User: The target is an IPExxxVDY family protein from a Flavobacteriales bacterium.

Target sequence: MAKKKILTLDTGFDFILIGISSPLKDYRLCWAINKQCDLKLEREDDLEIWPSGQVASISFSFYTFEDLEDHATFHVIANKSREGWLVAEAREADYFLMIKGHMPRKSLTALISNLKAIPNVLTAYEIDPNKLKSAHNLLI

Starting nanobody, numbered sequentially: DVQLQESGGGLVQAGGSLRLSCAASGSLINLIATGWWRQAPGKEREFVARIIAGVRIELADSVKGRFTISIDSAENTLALQMNRLKPEDTAVYYCFAHKRRIYWGQGTQVTVSS

Computed backbone of the complex, before any changes:
């Protein structure tokens, strides 16, 4: 019986989280990210969240690029909607960039630098999900 | 995708108990929420119970004190223990898993006779 290798992240989450502060609309931001960072983000159905104590959902725009060559998946997710916040503790971020799979530290540093170089992206920064009370909304 | 399969429904007299189970093909802990909704004939779907991120439990007011929701991590199953059943609990019960999308089971019929 072969031993199973288990890979776990330092944060206890299976993703890296980047906050993006930008006044851009979701489709304009994702177009700019695709161009600057050589990604192929595409719009998918919205992410729906049921806020604590409520049965009605709130929808957030959701973009995905699955990079099969580099074994990574990228999501851009709006943090704001007309009806509320995906993660209220991180309200400085208008959007998240979530990364699952392979992402070396050097590549992540370069990615954050490229995000900051996009016109009308005010800042981009790595977020520790363990410091977010609402991080469960990101267990996608 | 998460695949869900419900079991444990049936006919029971008022005041009786049933235990519903939902087998899942994926983690019931590493997701936004998992739980149960129900739909009686001619009525809209009604929230019953959920577990948020494998930890926090929410119950509809109509079932508090009578229903208990739990996860068996070893069997990777979601359970709904239903006690002191009433005729108004008669419905098709659906388990769900809320991850990137909301995944639903096929439903299991619960009928409570007076």
């Amino acid at each position: 019986m072969a031993k199973k290798k288990i890979l776990t992240l330092d944060t206890g989450f299976d993703f890296i989280l980047i906050g993006i502060s930008s006044p851009l609309k979701d489709y304009r931001l994702c177009w700019a990210i695709n161009k600057q960072c050589d990604l192929k983000l595409e719009r998918e159905d919205d992410l729906e969240i049921w806020p604590s104590g409520q049965v009605a959902s709130i929808s957030f725009s959701f973009y995905t690029f699955e990079d099969l060559e580099d074994h990574a998946t990228f999501h851009v997710i709006a943090n704001k909607s007309r009806e509320g916040w995906l993660v209220a503790e991180a309200r400085e971020a208008d959007y998240f960039l979530m990364i699952k799979g392979h992402m070396p530290r050097k590549s992540l540093t370069a990615l954050i630098s490229n995000l900051k170089a996009i016109p009308n992206v005010l800042t981009a920064y790595e977020i520790d999900p363990n410091k977010l009370k609402s991080a469960h909304n990101l267990l996608i | 995708d998460v695949q869900l399969q419900e079991s444990g429904g049936g006919l029971v007299q008022a005041g009786g108990s049933l235990r519903l189970s939902c087998a899942a093909s994926g983690s019931l802990i590493n997701l936004i929420a998992t739980g149960w909704w129900r739909q009686a004939p001619g009525k809209e779907r009604e929230f019953v119970a959920r577990i948020i991120a494998g930890v926090r439990i929410e119950l509809a007011d109509s079932v508090k004190g009578r229903f208990t929701i739990s996860i068996d991590s070893a069997e990777n199953t979601l359970a709904l223990q239903m006690n002191r059943l009433k005729p108004e609990d008669t419905a098709v019960y659906y388990c769900f898993a809320h991850k990137r999308r909301i995944y639903w089971g096929q439903g299991t019929q619960v009928t409570v006779s007076s």

Reply: All structures here, and all verdicts on whether an edit strengthens, weakens or maintains binding, come from computation rather than measurement.

User: What does I52W/R100K do to the nanobody?

Reply: Predicted affinity is much lower. In the parent, CDR2's Ile52 rests against target His136, while CDR3's Arg100 forms a salt bridge with target Glu44, hydrogen-bonds to the backbone of Asp45 and Asp46, and lies against Phe62. The variant has no reliable binding pose, so its contacts are unknown.

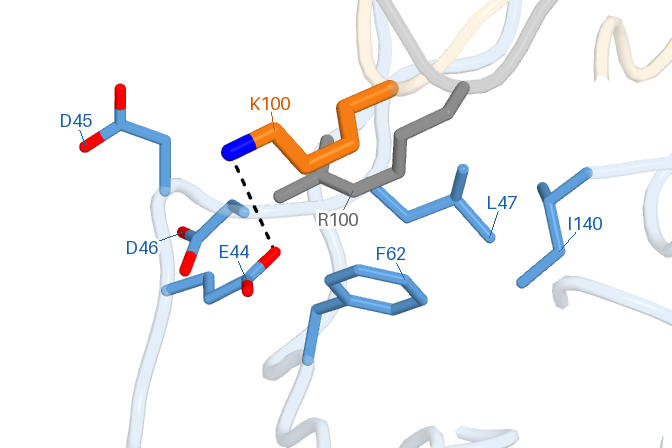
R100K near target Glu44, Asp45, Asp46 and Phe62, with the old side chain gray, the new one orange and target residues blue. Only one of the repeated predictions is pictured each time, with dashes for its possible hydrogen bonds; the discussion ignores those that don't recur across predictions.

User: And I32S/R100K on the starting design?

Reply: This is expected to hurt badly. Ile32, in CDR1, sits against target Asn137 and Leu139, and a small, polar serine would offer less surface to bury. The variant cannot be placed confidently, and either edit could be responsible.

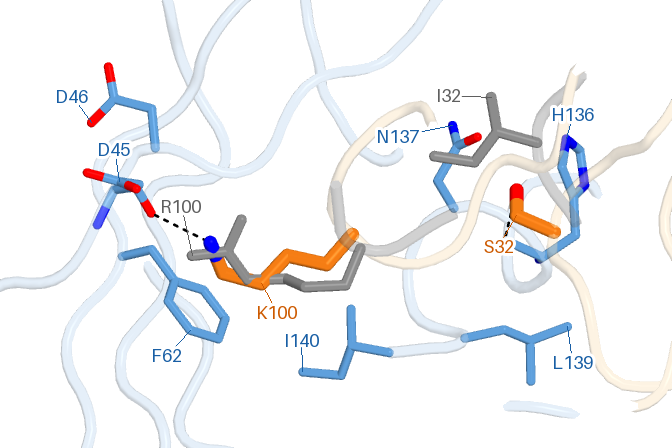
I32S and R100K with target Asp45, Phe62, Asn137 and Leu139.

User: What about H98L/R101Y in CDR3?

Reply: The pair is predicted to diminish binding sharply. The parent's His98 hydrogen-bonds to the backbone of target Glu48 and contacts Ile49, while its Arg101 pairs with target Asp45. Leucine cannot make that side-chain hydrogen bond and tyrosine lacks the charge, which may explain why no dependable pose emerges.

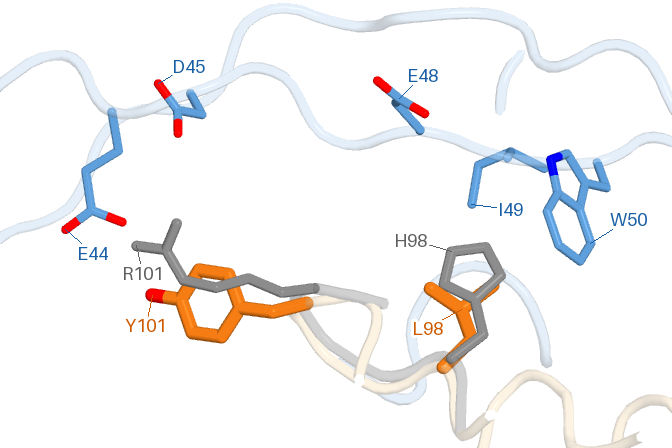
H98L and R101Y overlaid on the parent's pose, near target Asp45, Glu48 and Ile49.

User: How does L31T/I102F fare?

Reply: Predicted affinity is lower. Thr31 grazes target Leu139 as leucine did, and Phe102 takes over isoleucine's contact with target Trp50. The binder's Arg100 loses its hydrogen bond to the target's Asp46 backbone, but the contacts otherwise say little about the drop.

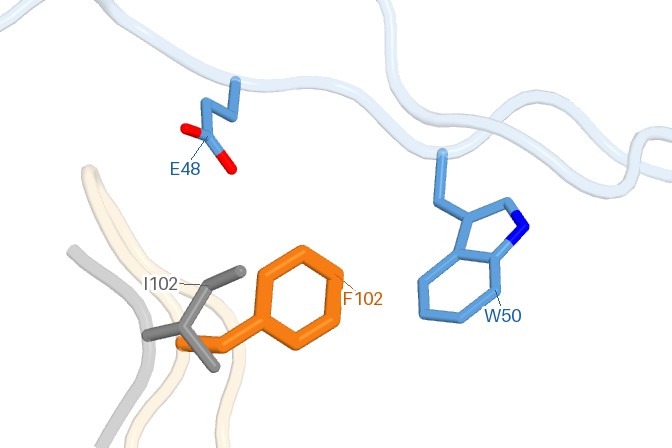
I102F beside target Glu48 and Trp50.

User: What happens with R56K/H98N?

Reply: Predicted affinity is about the same, so the parent stays. Lys56 gives up arginine's faint contact with target Ser52. Asn98 keeps the hydrogen bond to the target's Glu48 backbone but no longer leans on Ile49. The binder's Arg100 loses its bond to target Asp46 while gaining contact with Asp45 and Leu47 and a backbone bond to Glu48, so gains and losses may cancel.

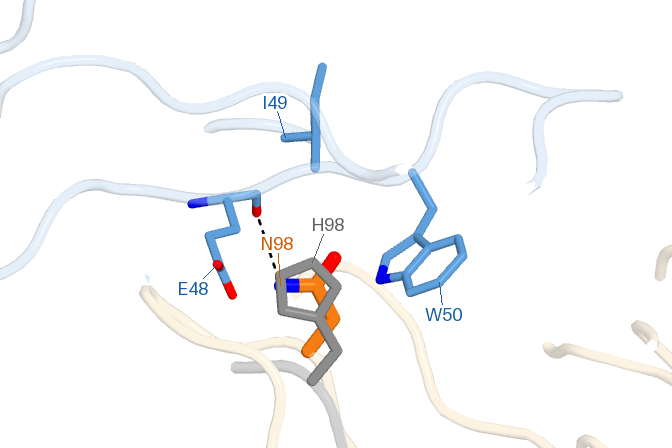
H98N beside target Glu48, Ile49 and Trp50.

User: And I52P/H98F?

Reply: A large loss of binding is predicted, with no trustworthy pose. Phenylalanine cannot reproduce His98's hydrogen bond to target Glu48. Proline could also distort CDR2 where Ile52 meets target His136.

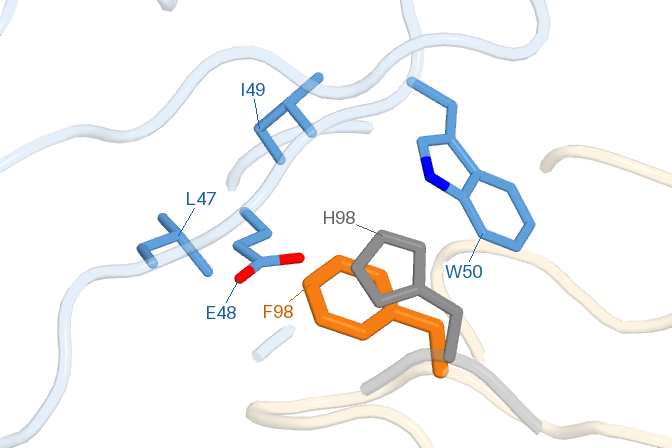
H98F overlaid on the parent's pose, near target Glu48, Ile49 and Trp50.

User: What does I52W/R100K/R101K give?

Reply: Predicted affinity is higher, and this becomes the parent. Trp52 only brushes target Trp50, Ser52 and His136. Lys100 keeps the bond to the target's Asp45 backbone and lies against Leu47 and Phe62, without arginine's links to Glu44 and Asp46. Lys101 gives up the salt bridge to target Asp45. R101K is the only difference from the first round, so it matters in this combination, though the contacts do not reveal why.

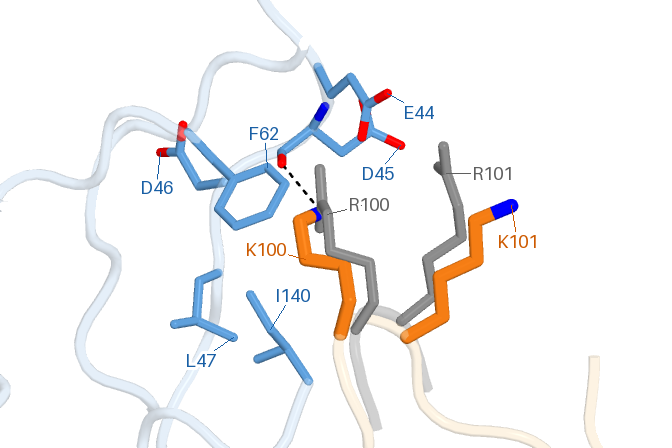
R100K and R101K near target Glu44, Asp45, Leu47 and Phe62.

User: On that parent, what about N30I/I32Q?

Reply: These edits are expected to hurt considerably, and the pose becomes uncertain. The parent's Asn30 just reaches target Leu139, while its Ile32 nestles against target Ile49 and Asn137. A polar glutamine may suit that partly hydrophobic spot poorly.

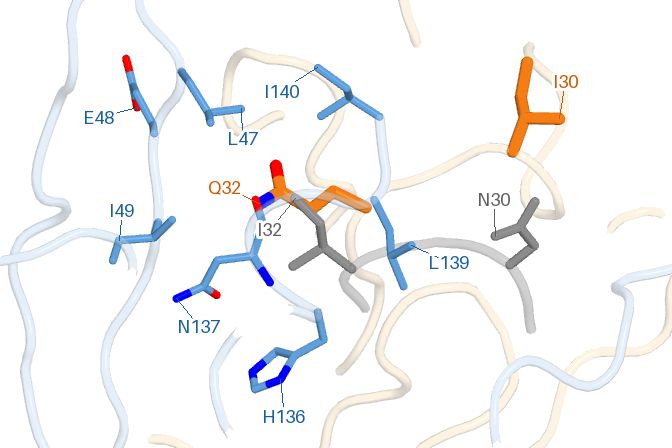
N30I and I32Q near target Ile49, Asn137 and Leu139.

User: And N30F/R56N?

Reply: Predicted affinity is far lower. In this parent, Arg56 hydrogen-bonds to target Ser52, which a shorter asparagine might not reach. Phe30 also adds bulk near target Leu139. Without a credible pose, both explanations are tentative.

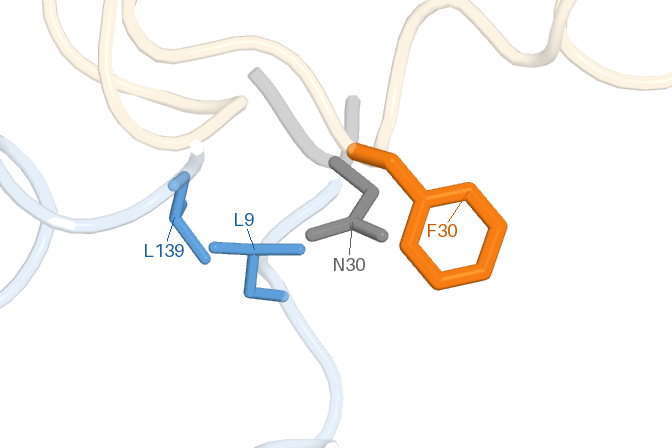
N30F overlaid on the parent's pose, near target Leu9 and Leu139.

User: How about A53G/H98N?

Reply: The pair is predicted to boost binding and is carried forward. Gly53 only skims target His136, where alanine sat firmly, and Leu139. Asn98 preserves the bond to the target's Glu48 backbone while shedding histidine's contacts with Ile49 and Trp50. Elsewhere, binder Ile32 reaches target His136, binder Trp37 meets target Trp50, and binder Lys100 forms a salt bridge with target Glu44. The smaller residues may let their neighbours settle closer, but neither edit can be credited alone.

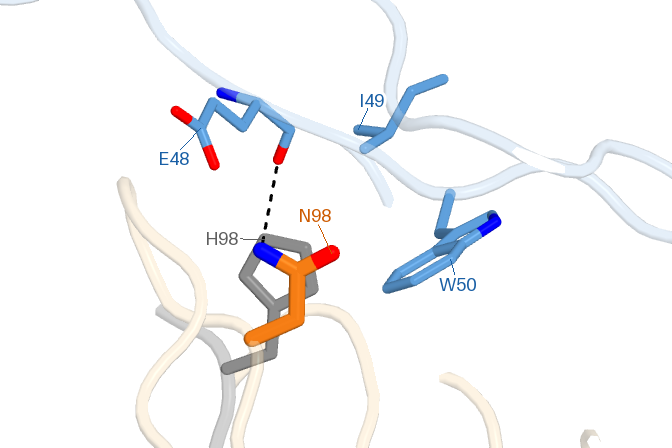
H98N with target Glu48, Ile49 and Trp50.

User: What does V55W/E58D do in CDR2?

Reply: It is expected to hurt substantially. Like valine, Trp55 makes no lasting contact with the target. Glu58 hydrogen-bonded to target Ser52, whereas Asp58, one carbon shorter, hardly reaches it. Binder Ile32 also loses target His136. The shorter reach is a plausible cause, though the tryptophan may contribute.

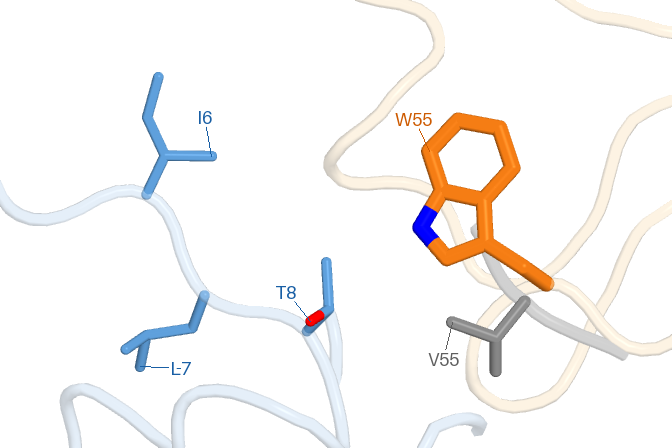
V55W with target Ile6, Leu7 and Thr8.

User: And L31V/I32V in CDR1?

Reply: Predicted affinity is lower. Val31 stays in light contact with target His136 and Leu139. Val32 retains isoleucine's contacts with target Ile49, His136 and Asn137, but loses the backbone-to-backbone hydrogen bond with Leu139, suggesting a small change in how the loop sits.

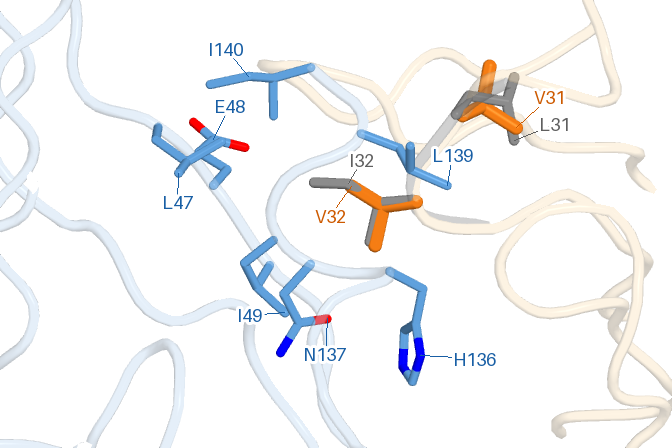
L31V and I32V near target Ile49, His136, Asn137 and Leu139.

User: What about I32R/K100R?

Reply: This is predicted to diminish binding greatly, and no convincing pose results. Arg32 puts a long, charged side chain where isoleucine fitted against target Ile49, His136 and Asn137. Arg100 restores the starting residue, but replaces a lysine that now engages target Glu44, Asp45, Leu47, Glu48 and Phe62. Either change could disturb the fit.

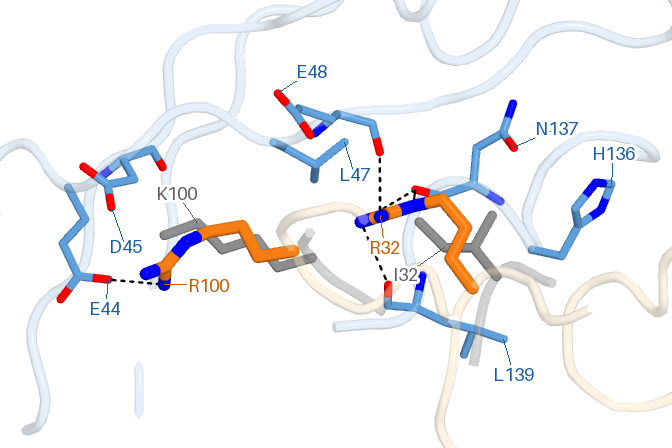
I32R and K100R near target Glu44, Asp45, His136 and Asn137.

User: How does L31V/F96M turn out?

Reply: Predicted affinity is much higher, making this the new parent. Val31 grazes only target Leu139, and residue 96 has no persistent target contact before or after. The gains appear nearby in CDR3: Lys99 hydrogen-bonds to the backbone of target Ile140, and the backbone of Ile102 bonds to target Glu48. The effect is probably indirect, through loop positioning. L31V also appeared in a pair predicted to hurt, and neither edit is seen alone.

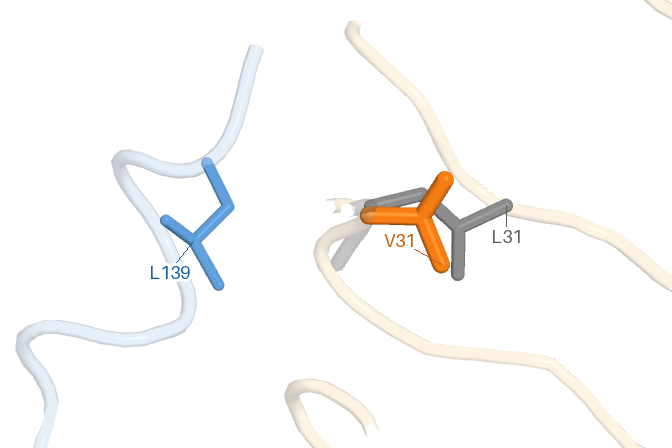
L31V beside target Leu139.

User: And K99G/K101R?

Reply: Expected binding falls steeply. The parent's Lys99 lies against target Ile140 and bonds to its backbone, while its Lys101 now forms a salt bridge with target Asp45. Gly99 merely brushes target Leu47 and Glu48, and Arg101 just reaches Glu48. The nanobody shifts, bringing its Ala24 and Val31 against target Leu7, Thr8 and Leu9. Those new contacts apparently cannot replace the lost CDR3 anchors.

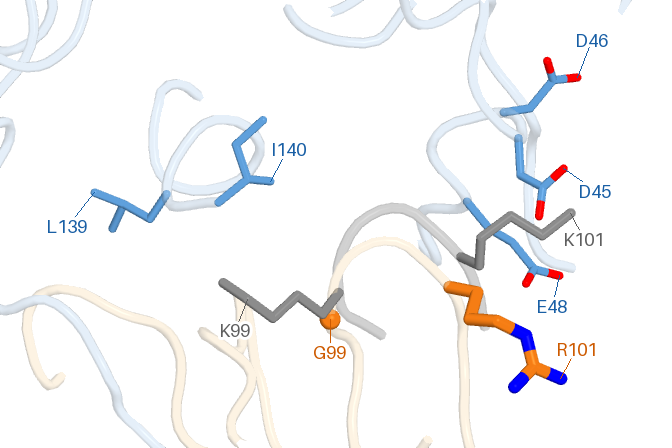
K99G and K101R near target Asp45, Glu48 and Ile140.

User: What about I32T/V55N?

Reply: Predicted affinity is much lower. Thr32 hydrogen-bonds to the backbone of target Leu139 but loses isoleucine's contacts with Ile49 and Asn137. Asn55, like valine, has no stable target contact. The nanobody again shifts toward target Leu7 and Thr8, and its Lys101 no longer rests against target Asp45. A hydrogen bond at position 32 seems a poor substitute for hydrophobic bulk.

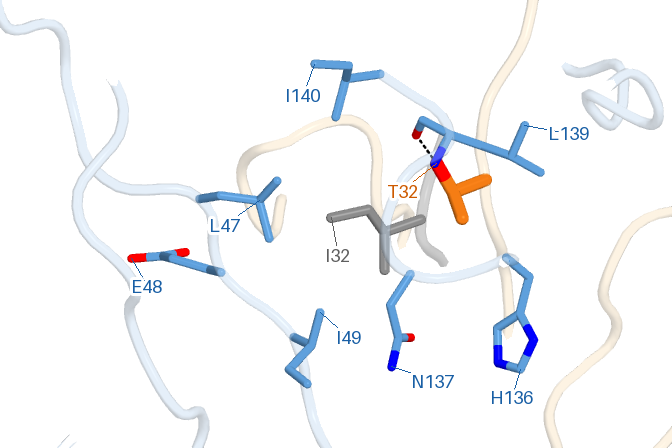
I32T near target Ile49, Asn137 and Leu139.

User: Which design is best overall, and what does this target want?

Reply: The best carries L31V/I52W/A53G/F96M/H98N/R100K/R101K. Its predicted affinity is far higher than the starting design's, and its interface is modelled with confidence.

Final sequence: DVQLQESGGGLVQAGGSLRLSCAASGSLINVIATGWWRQAPGKEREFVARIWGGVRIELADSVKGRFTISIDSAENTLALQMNRLKPEDTAVYYCMANKKKIYWGQGTQVTVSS

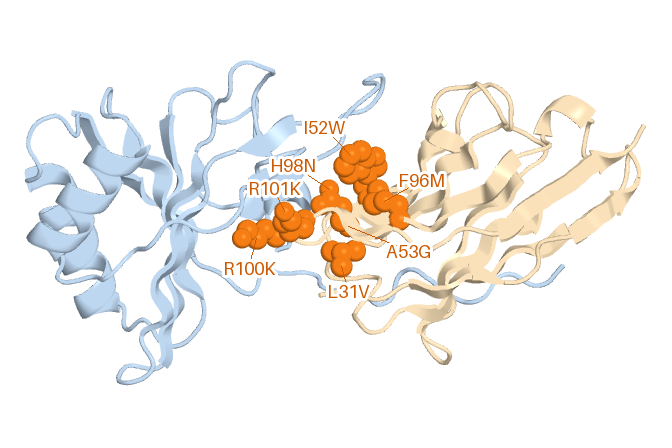
The final complex, with the target pale blue, the binder pale orange and side chains that differ from the start as orange spheres.

The predictions favor a positively charged CDR3 facing the target's acidic stretch. The binder's Lys100 pairs with target Glu44 and lies against Leu47, Phe62 and Ile140, its Lys101 pairs with Asp45, and its Lys99 holds Ile140. Position 98 appears to need a side chain that can hydrogen-bond to the target's Glu48 backbone, as asparagine and histidine do.

They also favor hydrophobic contact on either side: binder Ile32 against target Ile49 and Asn137, binder Trp52 against target His136, and binder Trp37, Ile102 and Trp104 around target Trp50. The binder's Arg50 bonds to the backbone of that target tryptophan, and its Glu58 is long enough to bond to target Ser52.

Every variant that replaced binder Ile32 or Asn30, put leucine or phenylalanine at 98, shortened Glu58 or removed Lys99 has lower predicted affinity, so these are the changes to avoid. Each came with another edit, however, and combinations matter here: I52W/R100K is predicted to hurt as a pair but to help when R101K joins it.